A nanobody against a bacterial carrier domain

The chemical problem at this site was a mixture of grease and charge. On a largely helical surface, leucine, valine and phenylalanine lay beside aspartate and glutamate. A binder had to cover the hydrophobic side chains while leaving the carboxylates with water or a polar partner.

The target was a bacterial carrier domain-containing protein, possibly just one domain of it: MNERELIAGFIQELINEPVSDHASNLFEQGFLTSLDVLDLLAFLENTFGLEISEEDVDMESFGTIDGLVGLVERKRNLGVRQ

The starting binder was a 119-residue nanobody: QVQLQESGGGLVQAGGSLRLSCAASGTTFSDVVDGWYRQAPGKQREWVAGITTKGRTLYADFVKGRFTISRDNAKNTVFLQMNSLKPEDTAVYYCNRKVFREGRIISPWGKGTQVTVSS

Numbering runs sequentially along each chain and follows no antibody scheme. All structures and outcomes came from computation, with no experimental measurement. Each candidate carried one or more swaps in the nanobody and was compared with the parent sequence, the best design up to that point.

1. We begin in CDR3 with Asn96Asp, Lys98His and Phe100Tyr, which together seemed, in the prediction, to bind far less strongly than the parent sequence. Asn96 had no regular partner, but Lys98 had formed a salt bridge with the target's Glu45 and a hydrogen bond to its Ile52 backbone. Phe100 had rested among the target's Phe27, Ser34, Val37, Leu38 and Met59. The candidate could not be placed reliably. Histidine's shorter reach and weaker charge were plausible causes, but no single swap could be blamed.

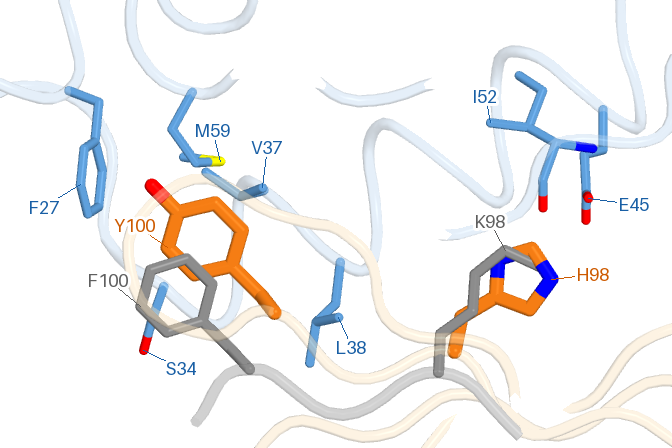
Phe100Tyr and Lys98His are laid onto the earlier design's pose near the target's Phe27, Leu38, Glu45 and Ile52, with old side chains gray, new ones orange and target residues blue. Only one of the repeated predictions is pictured each time, with dashes for its possible hydrogen bonds; the text follows the consensus of the predictions, so the two can differ.

2. The Thr53His candidate, altered in CDR2, was modelled as a much weaker binder. Threonine had touched the target's Leu35, Leu38 and Asp39, hydrogen bonding to Asp39 through both backbone and side chain. With histidine, no dependable arrangement emerged. Presumably the ring was too bulky for a spot that suited a compact, partly polar residue.

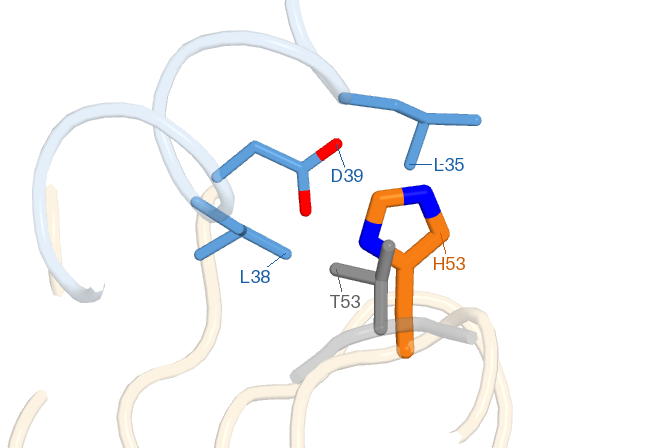
Thr53His is shown beside the target's Leu35, Leu38 and Asp39.

3. With the parent sequence as the baseline, Asn96Val in CDR3 sharply lowered predicted affinity. The asparagine had made no lasting contact with the target, yet the valine candidate's position was uncertain. The contacts did not explain this, although Asn96 may have supported the loop's shape.

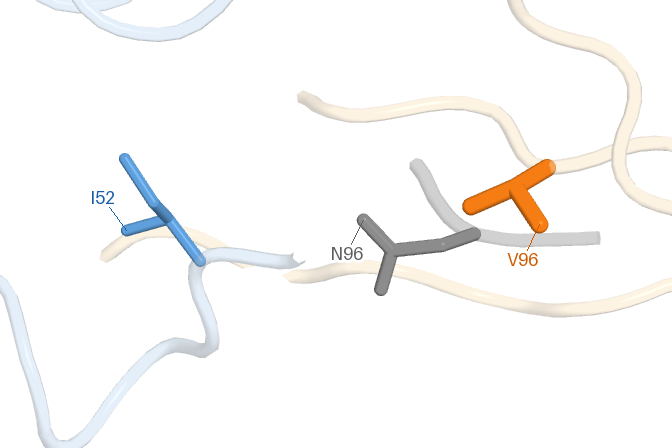
Asn96Val is shown with the target's Ile52.

4. For Leu58Phe and Tyr59Ser in CDR2, with Phe100Trp in CDR3, the computed interface bound far worse. Leu58 had met the target's Ala42 and Asn46, whereas phenylalanine met only Asn46, and serine gave up Tyr59's slight touch on that residue. Tryptophan kept most of Phe100's neighbours but lost the target's Phe27. Elsewhere, the binder's Val33 reached Ala42, while its Tyr37 stopped leaning on Glu45 and its Ser107 lost a bond to the Glu54 backbone. Larger rings may have disturbed the fit, though their effects could not be separated.

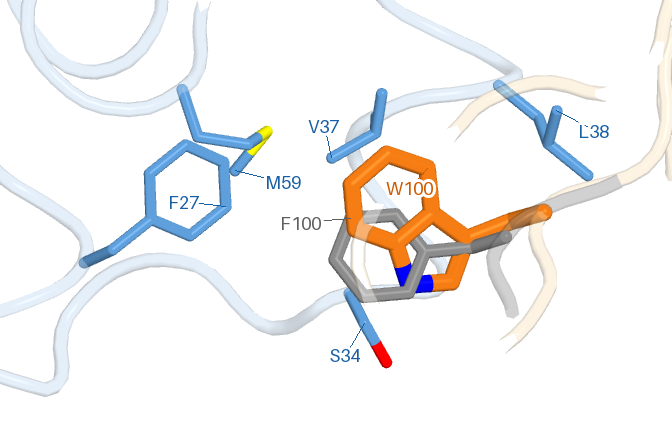
Phe100Trp is shown among the target's Phe27, Ser34, Val37, Leu38 and Met59.

5. The Ser107Gly candidate, changed in CDR3, was expected to bind far less strongly than the parent sequence. Serine had hydrogen bonded to the target's Glu54 through its own backbone, and its hydroxyl had bonded to that residue's backbone. With glycine, the modelling settled on no trustworthy complex. Removing the hydroxyl and loosening the chain probably undid this attachment.

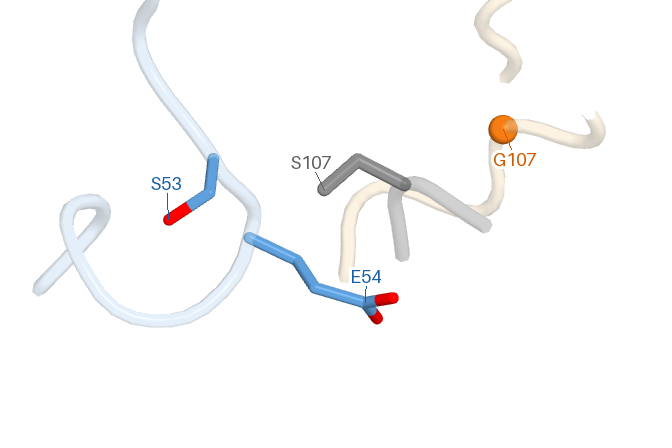
Ser107Gly is shown next to the target's Ser53 and Glu54.

6. Modelled with the target, the Gly55Asp candidate was seemingly a stronger binder. Neither glycine nor aspartate at this CDR2 position made steady contact with the target, so the contacts offered no explanation. An effect on the loop's conformation was one possibility. The swap was carried forward into the parent sequence.

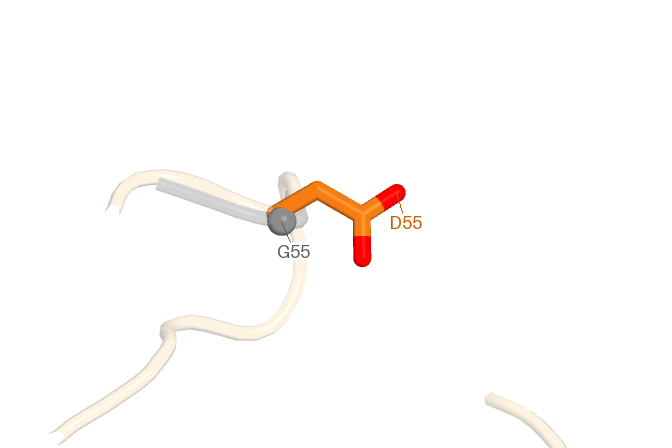
Gly55Asp is shown with no target residue close enough to be drawn.

7. Against this new baseline, Val33Thr in CDR1, Leu58Val in CDR2 and Phe100Tyr in CDR3 greatly lowered predicted affinity. Threonine preserved Val33's contact with the target's Leu38, but the shorter valine at 58 no longer reached Ala42, and tyrosine at 100 lost Phe27. The binder's framework also gave up packing, Tyr37 and Arg45 against the target's Glu51 and Trp47 against Glu45. Added hydroxyls may have suited the greasy patch poorly, but no swap was tested alone.

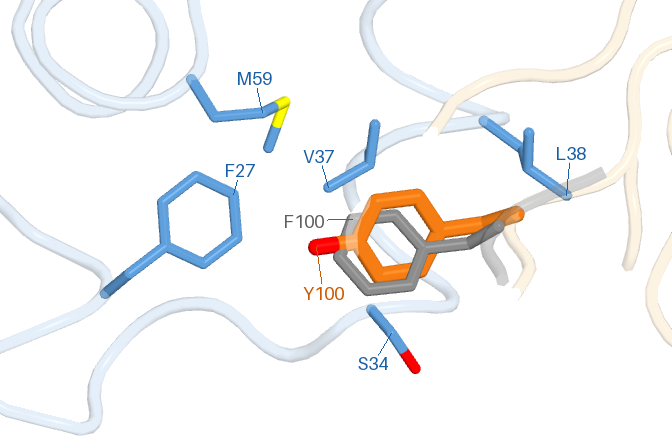
Phe100Tyr is shown among the target's Phe27, Ser34, Val37, Leu38 and Met59.

8. When Thr53His was tried in the parent sequence containing Asp55, the modelled interface again bound far worse. Threonine had lain against the target's Leu38 and Asp39, with its hydrogen bonds to Asp39 intact. Histidine once more left the placement unresolved, suggesting that the difficulty belonged to position 53 itself.

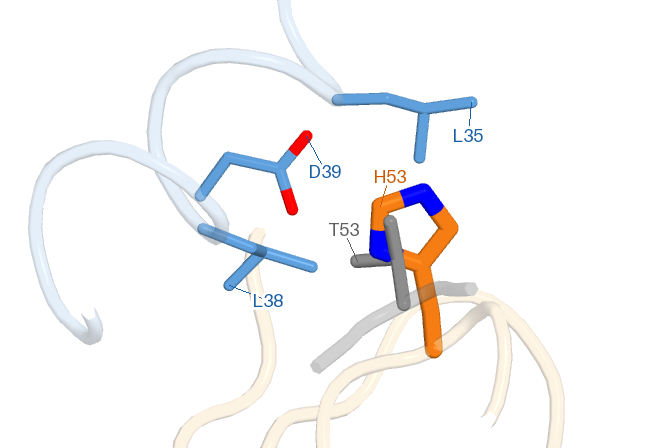
Thr53His is shown with the target's Leu35, Leu38 and Asp39.

9. The Phe100Leu candidate appeared, by computation, to bind much less strongly than the parent sequence. Leucine at this CDR3 position retained the target's Ser34 and Leu38 but lost Phe27, Val37 and Met59. The binder's Thr53 regained Leu35, while its Arg45 lost packing against Glu51. Here the swap stood alone, and hydrophobicity was apparently not enough. Like tyrosine and tryptophan, leucine missed Phe27, which pointed to the particular shape of the phenyl ring.

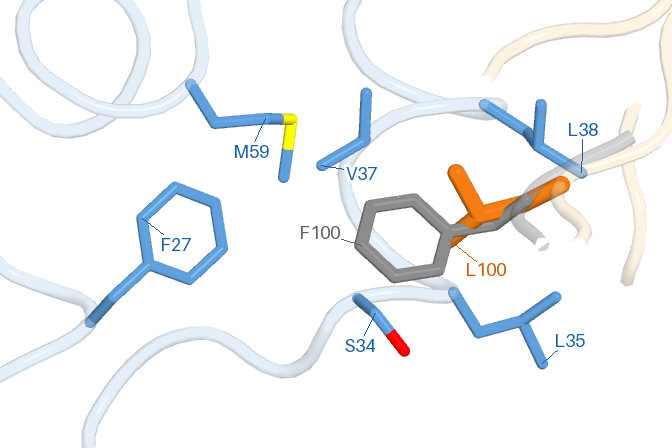
Phe100Leu is shown among the target's Phe27, Ser34, Leu35, Val37, Leu38 and Met59.

10. Back at position 107 in CDR3, the Ser107Asn candidate was modelled as a far weaker binder. In place of serine's hydrogen bonds with the target's Glu54, there was no reliable complex to inspect. An amide can hydrogen bond too, but it probably held its polar atoms too far out to replace the hydroxyl.

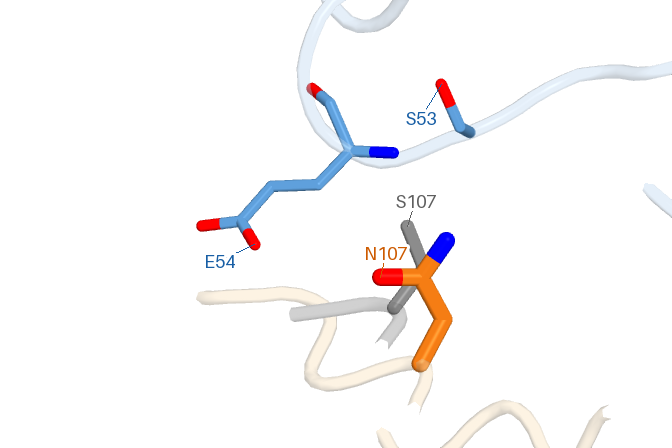
Ser107Asn is shown beside the target's Ser53 and Glu54.

11. Relative to the parent sequence, Ser107His cut predicted affinity steeply. The nanobody adopted a different pose, in which histidine only grazed the target's Asp39 and serine's bonds to Glu54 were gone. The ring likely could not fit so close to the target's backbone.

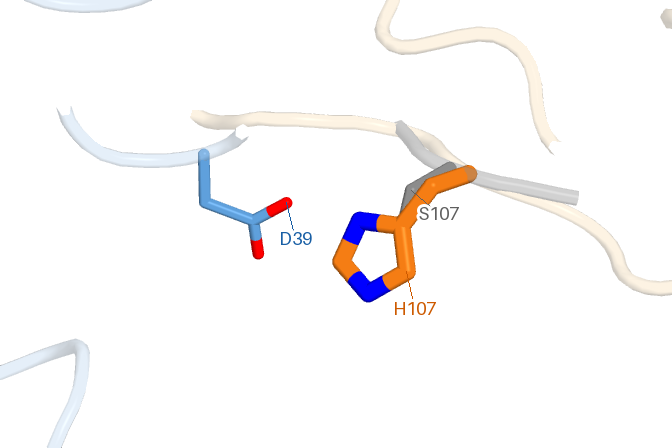
Ser107His is shown near the target's Asp39, with the old binder laid onto the new pose.

12. For Lys98Asn in CDR3, the predicted interface bound worse. Lysine had stretched past the target's Leu41 to pair with Glu45 and bond to the Ile52 backbone. Asparagine instead met Leu38 and hydrogen bonded to Asp39, in a changed pose. A short, neutral side chain seemed unable to do the work of a long, charged one.

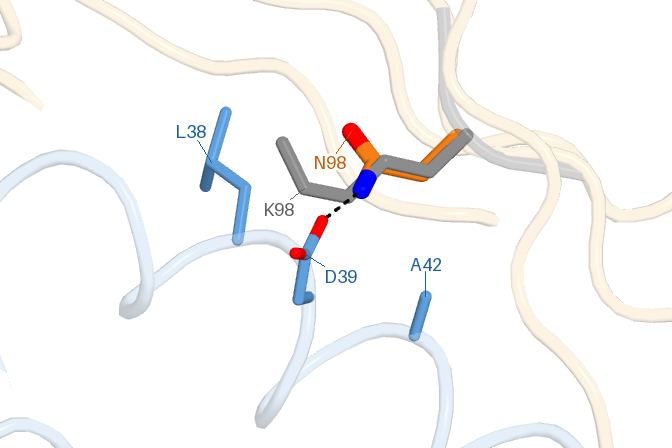
Lys98Asn is shown near the target's Leu38, Asp39 and Ala42, with the old binder laid onto the new pose.

13. The Ile105Leu candidate, also in CDR3, was predicted to bind less strongly than the parent sequence. Both isomers touched the target's Leu41, Glu54 and Val57, so the differences lay elsewhere. The binder's Thr53 gained Leu35, but Tyr37 and Arg45 lost packing against Glu51, and Lys98 lost its bond to the Ile52 backbone. Moving the branch point may have nudged the whole interface.

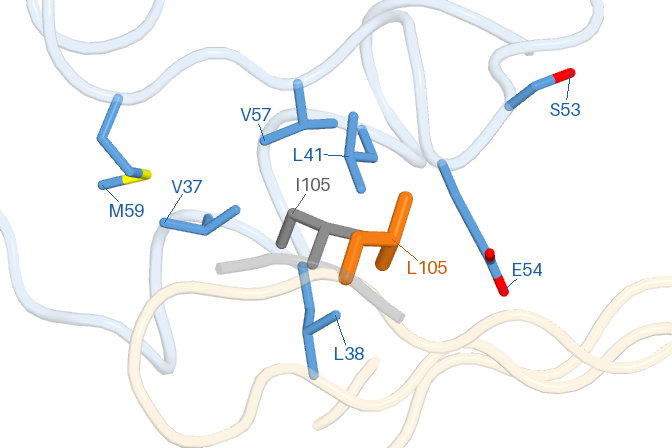
Ile105Leu is shown with nearby target residues, including Leu41, Glu54 and Val57.

14. The Ser107Thr candidate was seemingly a stronger binder in the modelled complex. Threonine kept serine's hydrogen bonds with the target's Glu54 and added close packing against Ser53 and Glu54. Taken with glycine, asparagine and histidine, this suggested that the position needed a hydroxyl near the main chain and had room for an extra methyl group. Thr107 joined Asp55 in the parent sequence.

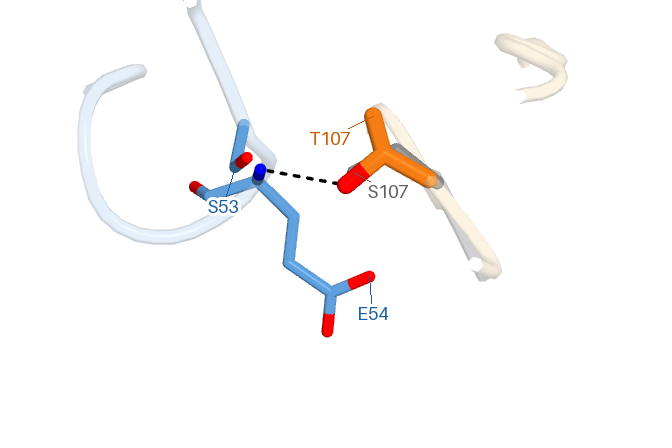
Ser107Thr is shown against the target's Ser53 and Glu54.

15. From that baseline, Lys54Arg in CDR2 greatly reduced computed affinity. Lysine had formed a salt bridge with the target's Asp39, whereas arginine merely brushed Asp36 and Asp39. The binder's Phe100 traded Phe27 for Val37, Ile105 gained Met59, and Thr107 lost its packing against Glu54. The charge was unchanged, so the broad guanidinium group presumably had the wrong geometry.

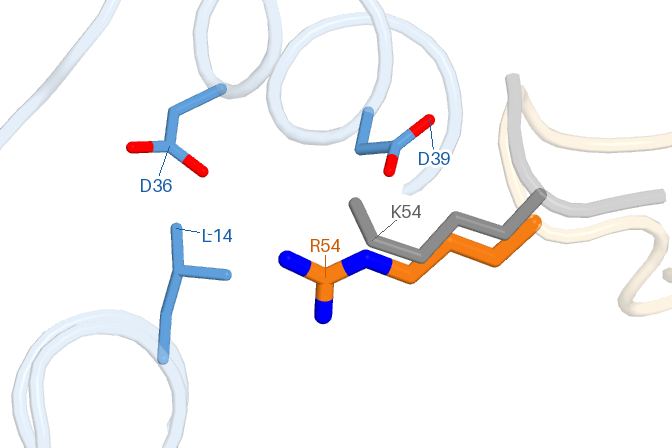
Lys54Arg is shown with the target's Leu14, Asp36 and Asp39.

16. For Asp31Asn in CDR1, with Val99Ile and Glu102Gly in CDR3, the modelled interface bound better. Position 31 still touched the target's Leu35, position 99 still only skimmed Leu38, and position 102 had no steady partner before or after. Nearby, the binder's Phe100 exchanged Met59 for Phe62, and Ile105 gained Leu38. Shedding negative charges may have helped against an acidic target, but no swap could claim the credit alone. All three were kept.

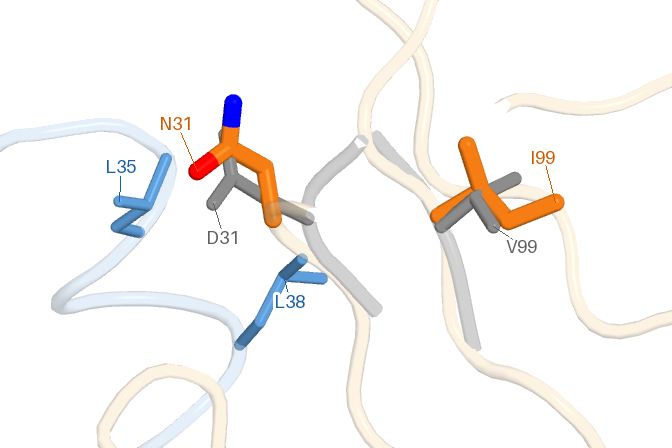
Asp31Asn and Val99Ile are shown beside the target's Leu35 and Leu38.

That candidate was the best overall, carrying Asp31Asn, Gly55Asp, Val99Ile, Glu102Gly and Ser107Thr. Its interface was modelled with confidence, and it was predicted to bind far better than the starting design.

Its sequence was: QVQLQESGGGLVQAGGSLRLSCAASGTTFSNVVDGWYRQAPGKQREWVAGITTKDRTLYADFVKGRFTISRDNAKNTVFLQMNSLKPEDTAVYYCNRKIFRGGRIITPWGKGTQVTVSS

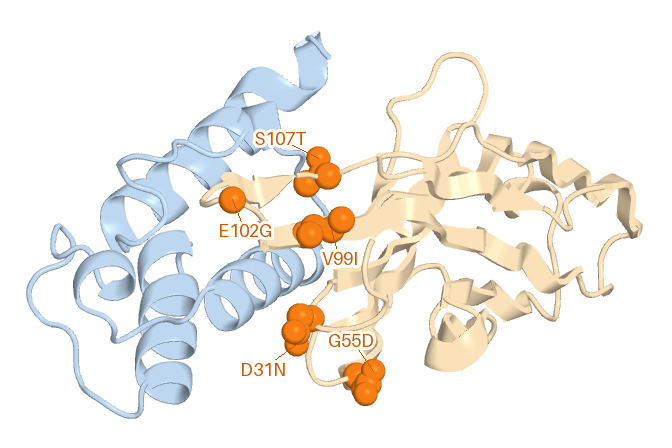
The whole final complex is shown with the target pale blue, the binder pale orange and the side chains that differ from the start as orange spheres.

So what did this target want? On its hydrophobic patch, the predictions favored the binder's Phe100 against Phe27, Leu38 and Phe62, with Ile105 beside it on Leu38 and Leu41. For its carboxylates, they favored lysines, with Lys98 reaching Glu45 and Lys54 reaching Asp36 and Asp39. They also favored compact hydroxyl residues, Thr53 at Asp39 and Thr107 at the Glu54 backbone. The binder's Val33 and Leu58 covered the target's Ala42, and framework residues Tyr37, Arg45, Trp47 and Trp109 held the region around Glu45 and Glu51, though none of these was probed alone.

The predictions argued against bulk at binder positions 53 and 107, losing the hydroxyl at 107, shortening Lys98, and replacing Asn96 despite its lack of contacts. Even close relatives were disfavored, namely arginine at 54 and leucine at 100 or 105. The computed gains came from leaving the main anchors in place, adding a methyl group to one, and changing residues at the margins.